# Tuning an antibody Fv against the corrinoid protein MtmC2

The surface in question on monomethylamine corrinoid protein 2 (MtmC2) of Methanosarcina mazei spans several helices and their neighboring loops, mixing hydrophobic and charged side chains.

Target sequence: MTNTEIFNKLTNAIVTQDIAGCAKLTQEALDAGISPLDIITKGLSPGMKIIGDKFEAAEIFLPQIMMSGKAMSSAMEILTPELEKTKVEGEEGTGLAITFVAEGDIHDIGHRLVTTMLGANGFDILDLGVDVLNETVIEEAAKRKGQKIILVGSALMTTSMLGQKDLMDRLREENLRDSVKCMFGGAPVSDKWIDEIGADATAENAAEAAKVALNVMK

Starting Fv: VH: QVQLVESGGGVVQPGRSLRLSCAASGFTFSRYGMHWVRQAPGKGLEWVAVISFSGDYKYYADSVKGRFTISRDNSKNTLFLQMNSLRAEDTAVYYCARYSDYSGYFDYWGQGTTVTVSS VL: QSVLTQPPSVSAAPGQKVTISCSGSSSNIGKNYVYWYQQLPGTAPKLLIYDNNKRPSGIPDRFSGSKSGTSTTLGITGLQTGDEADYYCGAWDSSQSAWVFGGGTKLTVL

All structures and outcomes here are computational predictions, and none comes from an assay. Numbering runs sequentially along each chain, not by an antibody scheme. The starting Fv has no reliable pose on the target.

## Heavy tyrosine 99 to tryptophan; light asparagine 32 to lysine, aspartate 51 to glutamine and tryptophan 92 to glutamine

As a result of these mutations in CDR-H3 and all three light CDRs, predicted affinity is neither gained nor lost. The candidate is as poorly placed as the start, leaving no trustworthy contacts to interpret, and is dropped.

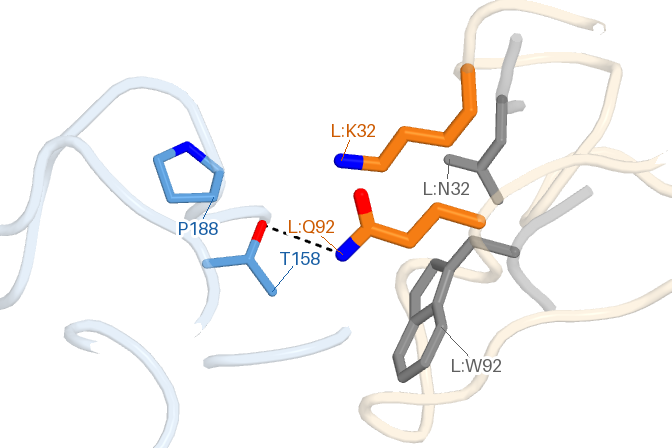
Light tryptophan 92 to glutamine and asparagine 32 to lysine near target Thr158 and Pro188, with the old binder laid onto the new pose, old side chains gray, new ones orange and target residues blue. The close-ups each come from a single predicted structure, whose polar contacts are dashed; some don't hold up in repeat predictions, and the text doesn't count them.

## Heavy tyrosine 59 to tryptophan and tyrosine 99 to phenylalanine; light lysine 31 to isoleucine and lysine 54 to asparagine

This form is predicted to grip the target just as poorly as the start. Exchanging aromatics in CDR-H2 and CDR-H3 while removing charges from CDR-L1 and CDR-L2 yields no settled pose, so the start stands.

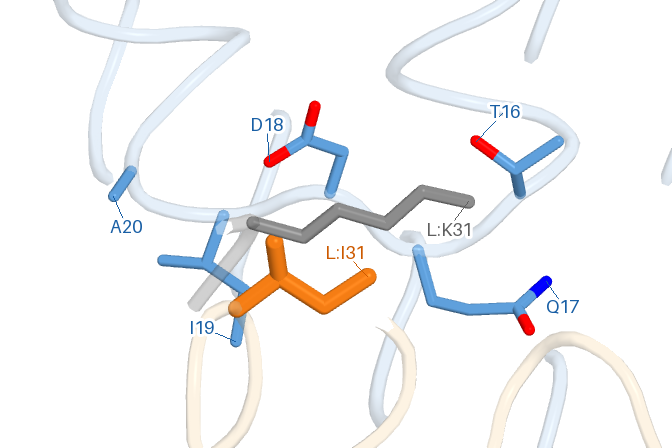
Light lysine 31 to isoleucine, with target Thr16 through Ala20.

## Heavy glycine 33 to alanine, serine 54 to histidine, tyrosine 60 to serine and alanine 61 to valine; light glutamine 96 to leucine

This set is strongly favorable for predicted binding and becomes the best design so far. A definite pose appears. Heavy His54 in CDR-H2 lies against target Glu103, Asp105 and Asp131, hydrogen bonding to Asp131 through its side chain and to Asp105 through its backbone. An imidazole donor plausibly suits this acidic patch.

Heavy Ala33 in CDR-H1 grazes target Met66, while heavy framework Ser60 and Val61 and light Leu96 in CDR-L3 make no lasting contact. All five carry forward, and none can take sole credit.

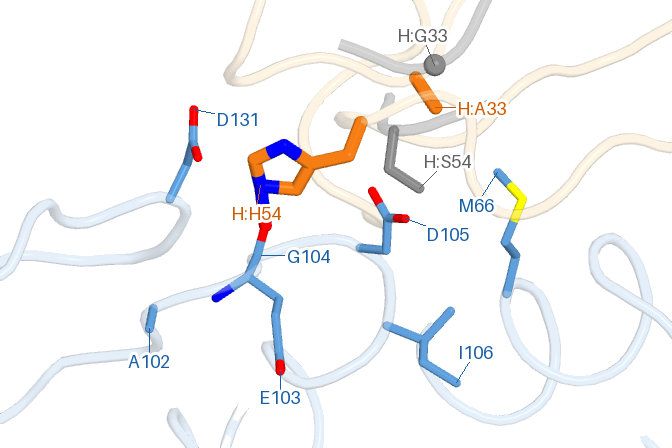
Heavy serine 54 to histidine and glycine 33 to alanine, with target Met66, Glu103, Asp105 and Asp131.

## Heavy arginine 31 to serine, serine 100 to tyrosine and tyrosine 108 to valine

Relative to the best design so far, modelled affinity is roughly maintained, and the candidate is not kept. Heavy position 31 in CDR-H1 gives up only a glancing contact with target Val130, and the two CDR-H3 positions stay off the target. Elsewhere, gains and losses appear to offset each other.

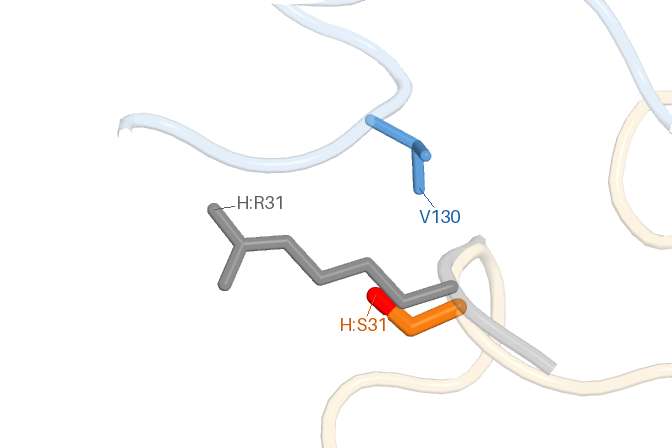
Heavy arginine 31 to serine, with target Val130.

## Heavy alanine 33 to glycine, histidine 54 to serine and tyrosine 108 to histidine

With these mutations, predicted affinity is probably lost, and they are dropped. Heavy Gly33 no longer reaches target Met66. Heavy Ser54 hydrogen bonds to target Asp105 but lacks the histidine's packing and its bond to Asp131. Less coverage of both patches could explain a loss, though heavy His108, which stays off the target, may contribute.

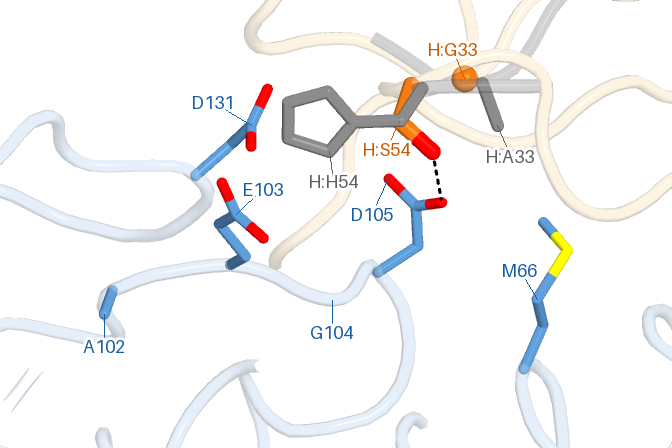
Heavy histidine 54 to serine and alanine 33 to glycine, with target Met66, Glu103, Asp105 and Asp131.

## Heavy serine 100 to threonine, tyrosine 105 to alanine and tyrosine 108 to valine

This form is expected to grip about as tightly as the best design so far, which stays. None of these CDR-H3 residues holds the target before or after, which may be why two aromatic rings can go at little cost.

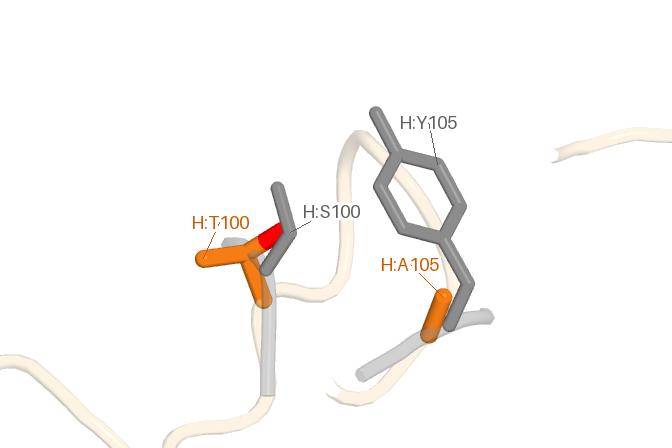
Heavy serine 100 to threonine and tyrosine 105 to alanine, with no target residue near enough to draw.

## Heavy serine 100 to threonine, aspartate 101 to glutamate and tyrosine 108 to histidine

These CDR-H3 mutations are strongly unfavorable for predicted binding and are discarded. The Fv can no longer be placed reliably. Heavy Asp101 already sits near target Asp108, and a longer glutamate might push the negative charges closer. The other two mutations each appear in earlier candidates that keep a pose, so glutamate is the main suspect, though it is not tested alone.

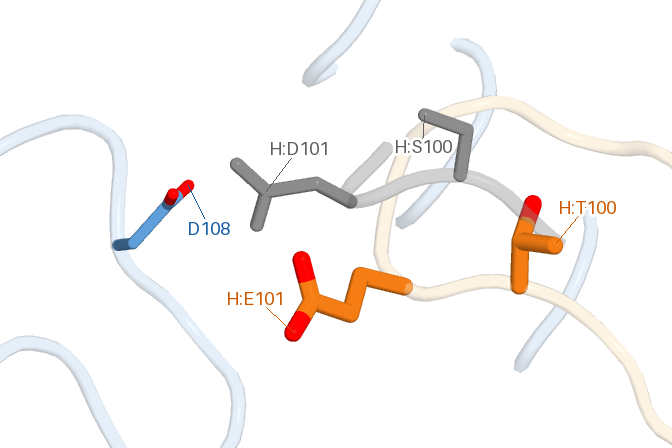
Heavy aspartate 101 to glutamate and serine 100 to threonine, with target Asp108.

## Heavy arginine 31 to serine, alanine 33 to valine, serine 100 to tyrosine and glycine 104 to alanine; light tryptophan 92 to tyrosine

Computed affinity increases, making this the best design so far. Heavy Val33 rests against target Met66, which alanine only brushes, and a branched hydrocarbon is a natural partner for methionine. Light Tyr92 in CDR-L3 covers target Pro63 and Met67 as tryptophan does.

Heavy Ser31, Tyr100 and Ala104 make no persistent contact here, while light Lys31 gains a backbone hydrogen bond with target Ile19. Valine is an attractive explanation, but the mutations arrive together.

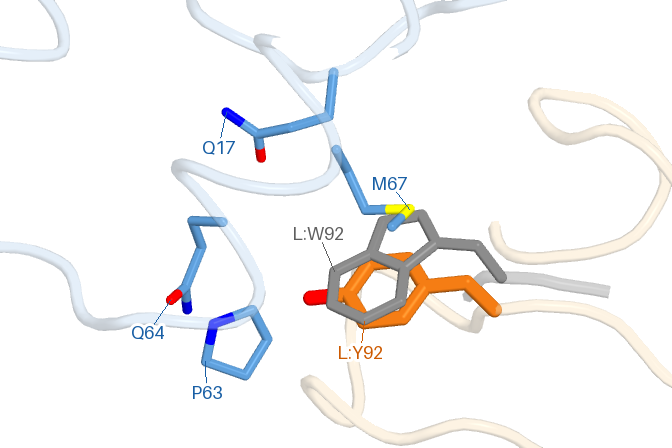
Light tryptophan 92 to tyrosine, with target Gln17, Pro63, Gln64 and Met67.

## Heavy tyrosine 57 to leucine

As a result of this single CDR-H2 mutation, predicted affinity is lost, and tyrosine stays. Leucine still meets target Phe55 and Leu62 but trades Asp105 for Ile106. Nearby, heavy Ser52 and Phe53 gain hydrophobic neighbors and lose their hydrogen bonds to target Asp105. The tyrosine ring seems to help seat the loop on that aspartate, and extra nonpolar contact does not compensate.

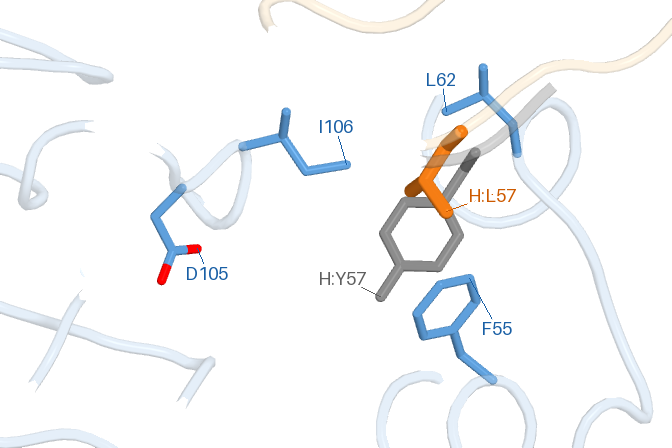
Heavy tyrosine 57 to leucine, with target Phe55, Leu62, Asp105 and Ile106.

## Heavy serine 30 to arginine, phenylalanine 53 to tyrosine and histidine 54 to serine

This form is modelled to grip about as tightly and is not adopted. Heavy Arg30 in CDR-H1 loses serine's hydrogen bond to target Asp131, and heavy Ser54 retains only the contact with target Gly104. Heavy Tyr53, however, hydrogen bonds to the target backbone from Asp105 to His107. Its new hydroxyl may make up for those losses.

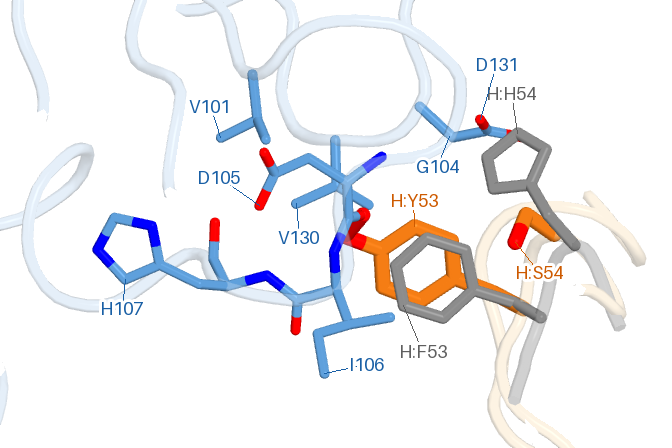
Heavy phenylalanine 53 to tyrosine and histidine 54 to serine, with target Gly104 through His107 and Asp131.

## Heavy tyrosine 108 to valine; light glycine 90 to glutamine

This pair is slightly favorable for predicted binding and gives the new best design so far. Neither CDR3 position contacts the target before or after, so the effect is presumably indirect. Light Tyr33 now meets target Ser74, and light Lys54 forms a salt bridge with target Glu77, although light Asp51 also approaches that like charge. Heavy Val108 appears earlier in neutral sets, which hints at a role for light Gln90 without establishing it.

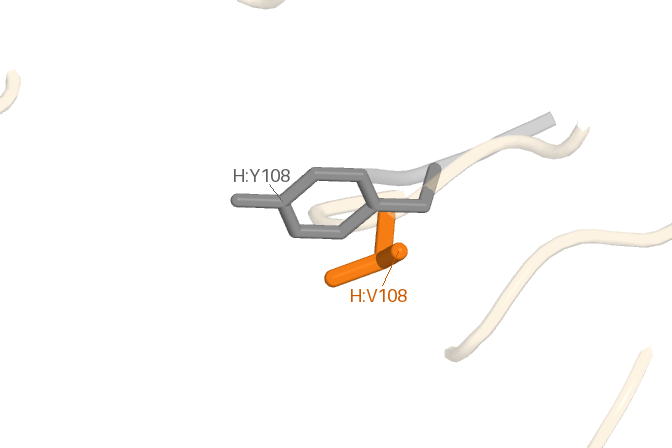
Heavy tyrosine 108 to valine, with no target residue near enough to draw.

## Heavy tyrosine 105 to alanine; light tyrosine 92 to tryptophan

Predicted affinity is about maintained, and neither mutation is kept. Either ring at light position 92 covers target Pro63 and Met67, and heavy position 105 remains off the target. Heavy Ser52 and Phe53 lose their hydrogen bonds to target Asp105 without evident cost, so those bonds alone probably do not explain the setback with heavy Leu57.

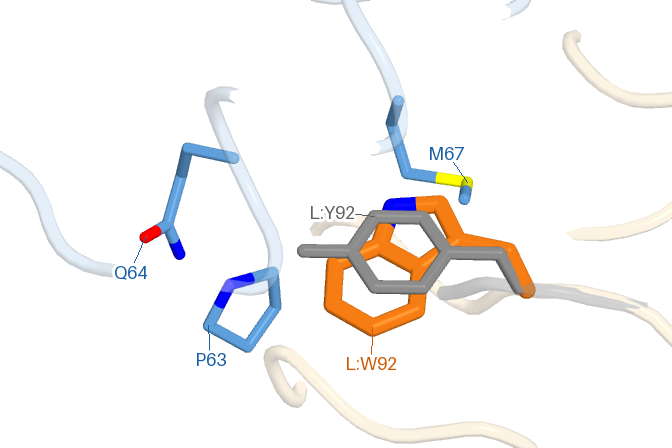
Light tyrosine 92 to tryptophan, with target Pro63, Gln64 and Met67.

## Heavy serine 30 to histidine

With this mutation, computed affinity is neither appreciably gained nor lost, and serine stays. Both side chains hydrogen bond to target Asp131, so the larger one appears to do the same job.

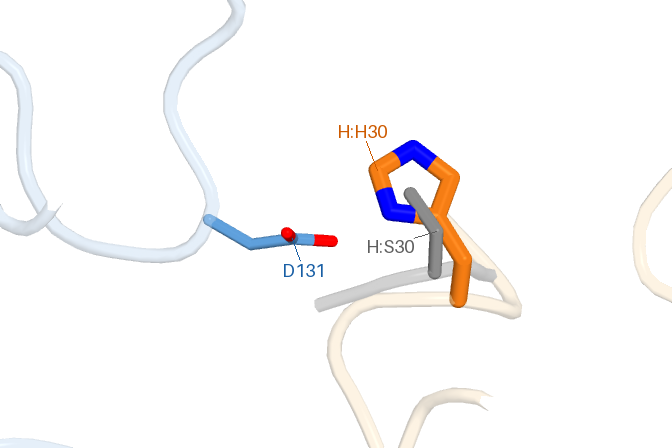
Heavy serine 30 to histidine, with target Asp131.

## Heavy alanine 104 to glycine and tyrosine 105 to alanine; light tyrosine 92 to tryptophan

This form is predicted to grip slightly less tightly and is dropped. In the best design so far, heavy Ala104 leans on target Lys70, a contact glycine loses. Because the other two mutations are neutral together, the small cost points to the missing methyl, through lost packing or a more flexible CDR-H3.

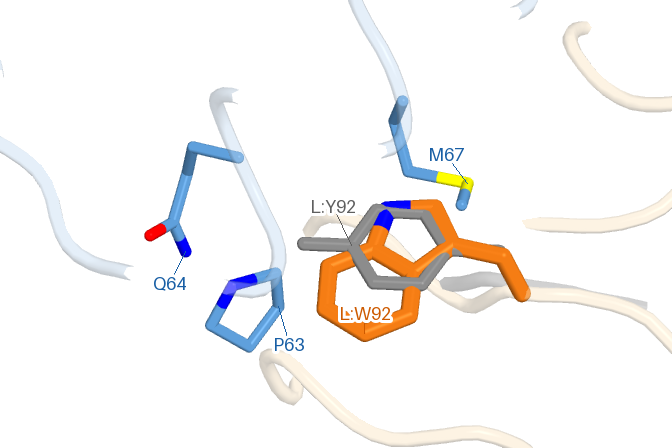
Light tyrosine 92 to tryptophan in this candidate, with target Pro63, Gln64 and Met67.

## The resulting design and what the target asks for

The best design overall is the candidate that adds heavy Val108 and light Gln90. It is predicted to bind far better than the start, with moderate confidence in its interface.

Final Fv: VH: QVQLVESGGGVVQPGRSLRLSCAASGFTFSSYVMHWVRQAPGKGLEWVAVISFHGDYKYSVDSVKGRFTISRDNSKNTLFLQMNSLRAEDTAVYYCARYYDYSAYFDVWGQGTTVTVSS VL: QSVLTQPPSVSAAPGQKVTISCSGSSSNIGKNYVYWYQQLPGTAPKLLIYDNNKRPSGIPDRFSGSKSGTSTTLGITGLQTGDEADYYCQAYDSSLSAWVFGGGTKLTVL

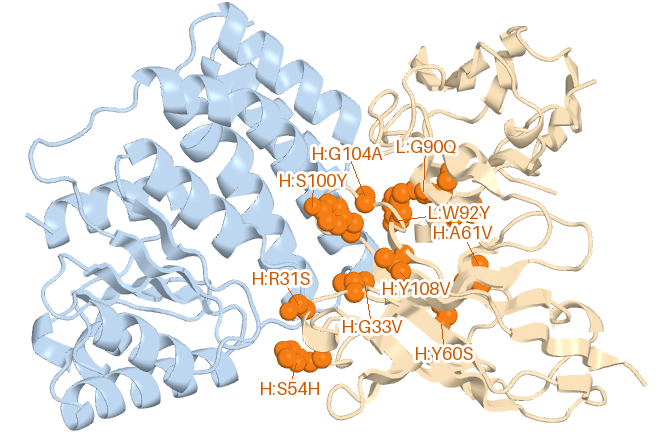
The final complex, with the target pale blue, the binder pale orange and side chains that differ from the start as orange spheres.

The predictions favor hydrophobic cover over target Leu62, Pro63, Met66 and Met67. Heavy Val33, Val50, Tyr59 and Tyr99 and light Trp99 supply it, along with either tyrosine or tryptophan at light position 92.

At the acidic loops, they favor hydrogen bond donors. Heavy residues 52 to 56 surround target Asp105, largely through their backbone, and serine or histidine at heavy position 30 reaches target Asp131. Histidine suits heavy position 54, though serine is tolerated alongside heavy Tyr53 and Arg30. Heavy position 57 prefers tyrosine to leucine.

Around target Lys70, the model places heavy Tyr102, a small methyl from heavy Ala104, light Tyr33 and a salt bridge from light Asp51. Light Lys54 pairs with target Glu77, heavy Asp101 pairs with target Arg112, and light Lys31 holds the target backbone near Ile19.

Heavy positions 100, 105 and 108 stay off the target and accept some variation, although both candidates with heavy His108 appear worse. The predictions argue against leucine at heavy position 57, mildly against glycine at 104 and tentatively against glycine at 33. Their sharpest warning concerns the combination that puts glutamate at heavy position 101, beside target Asp108.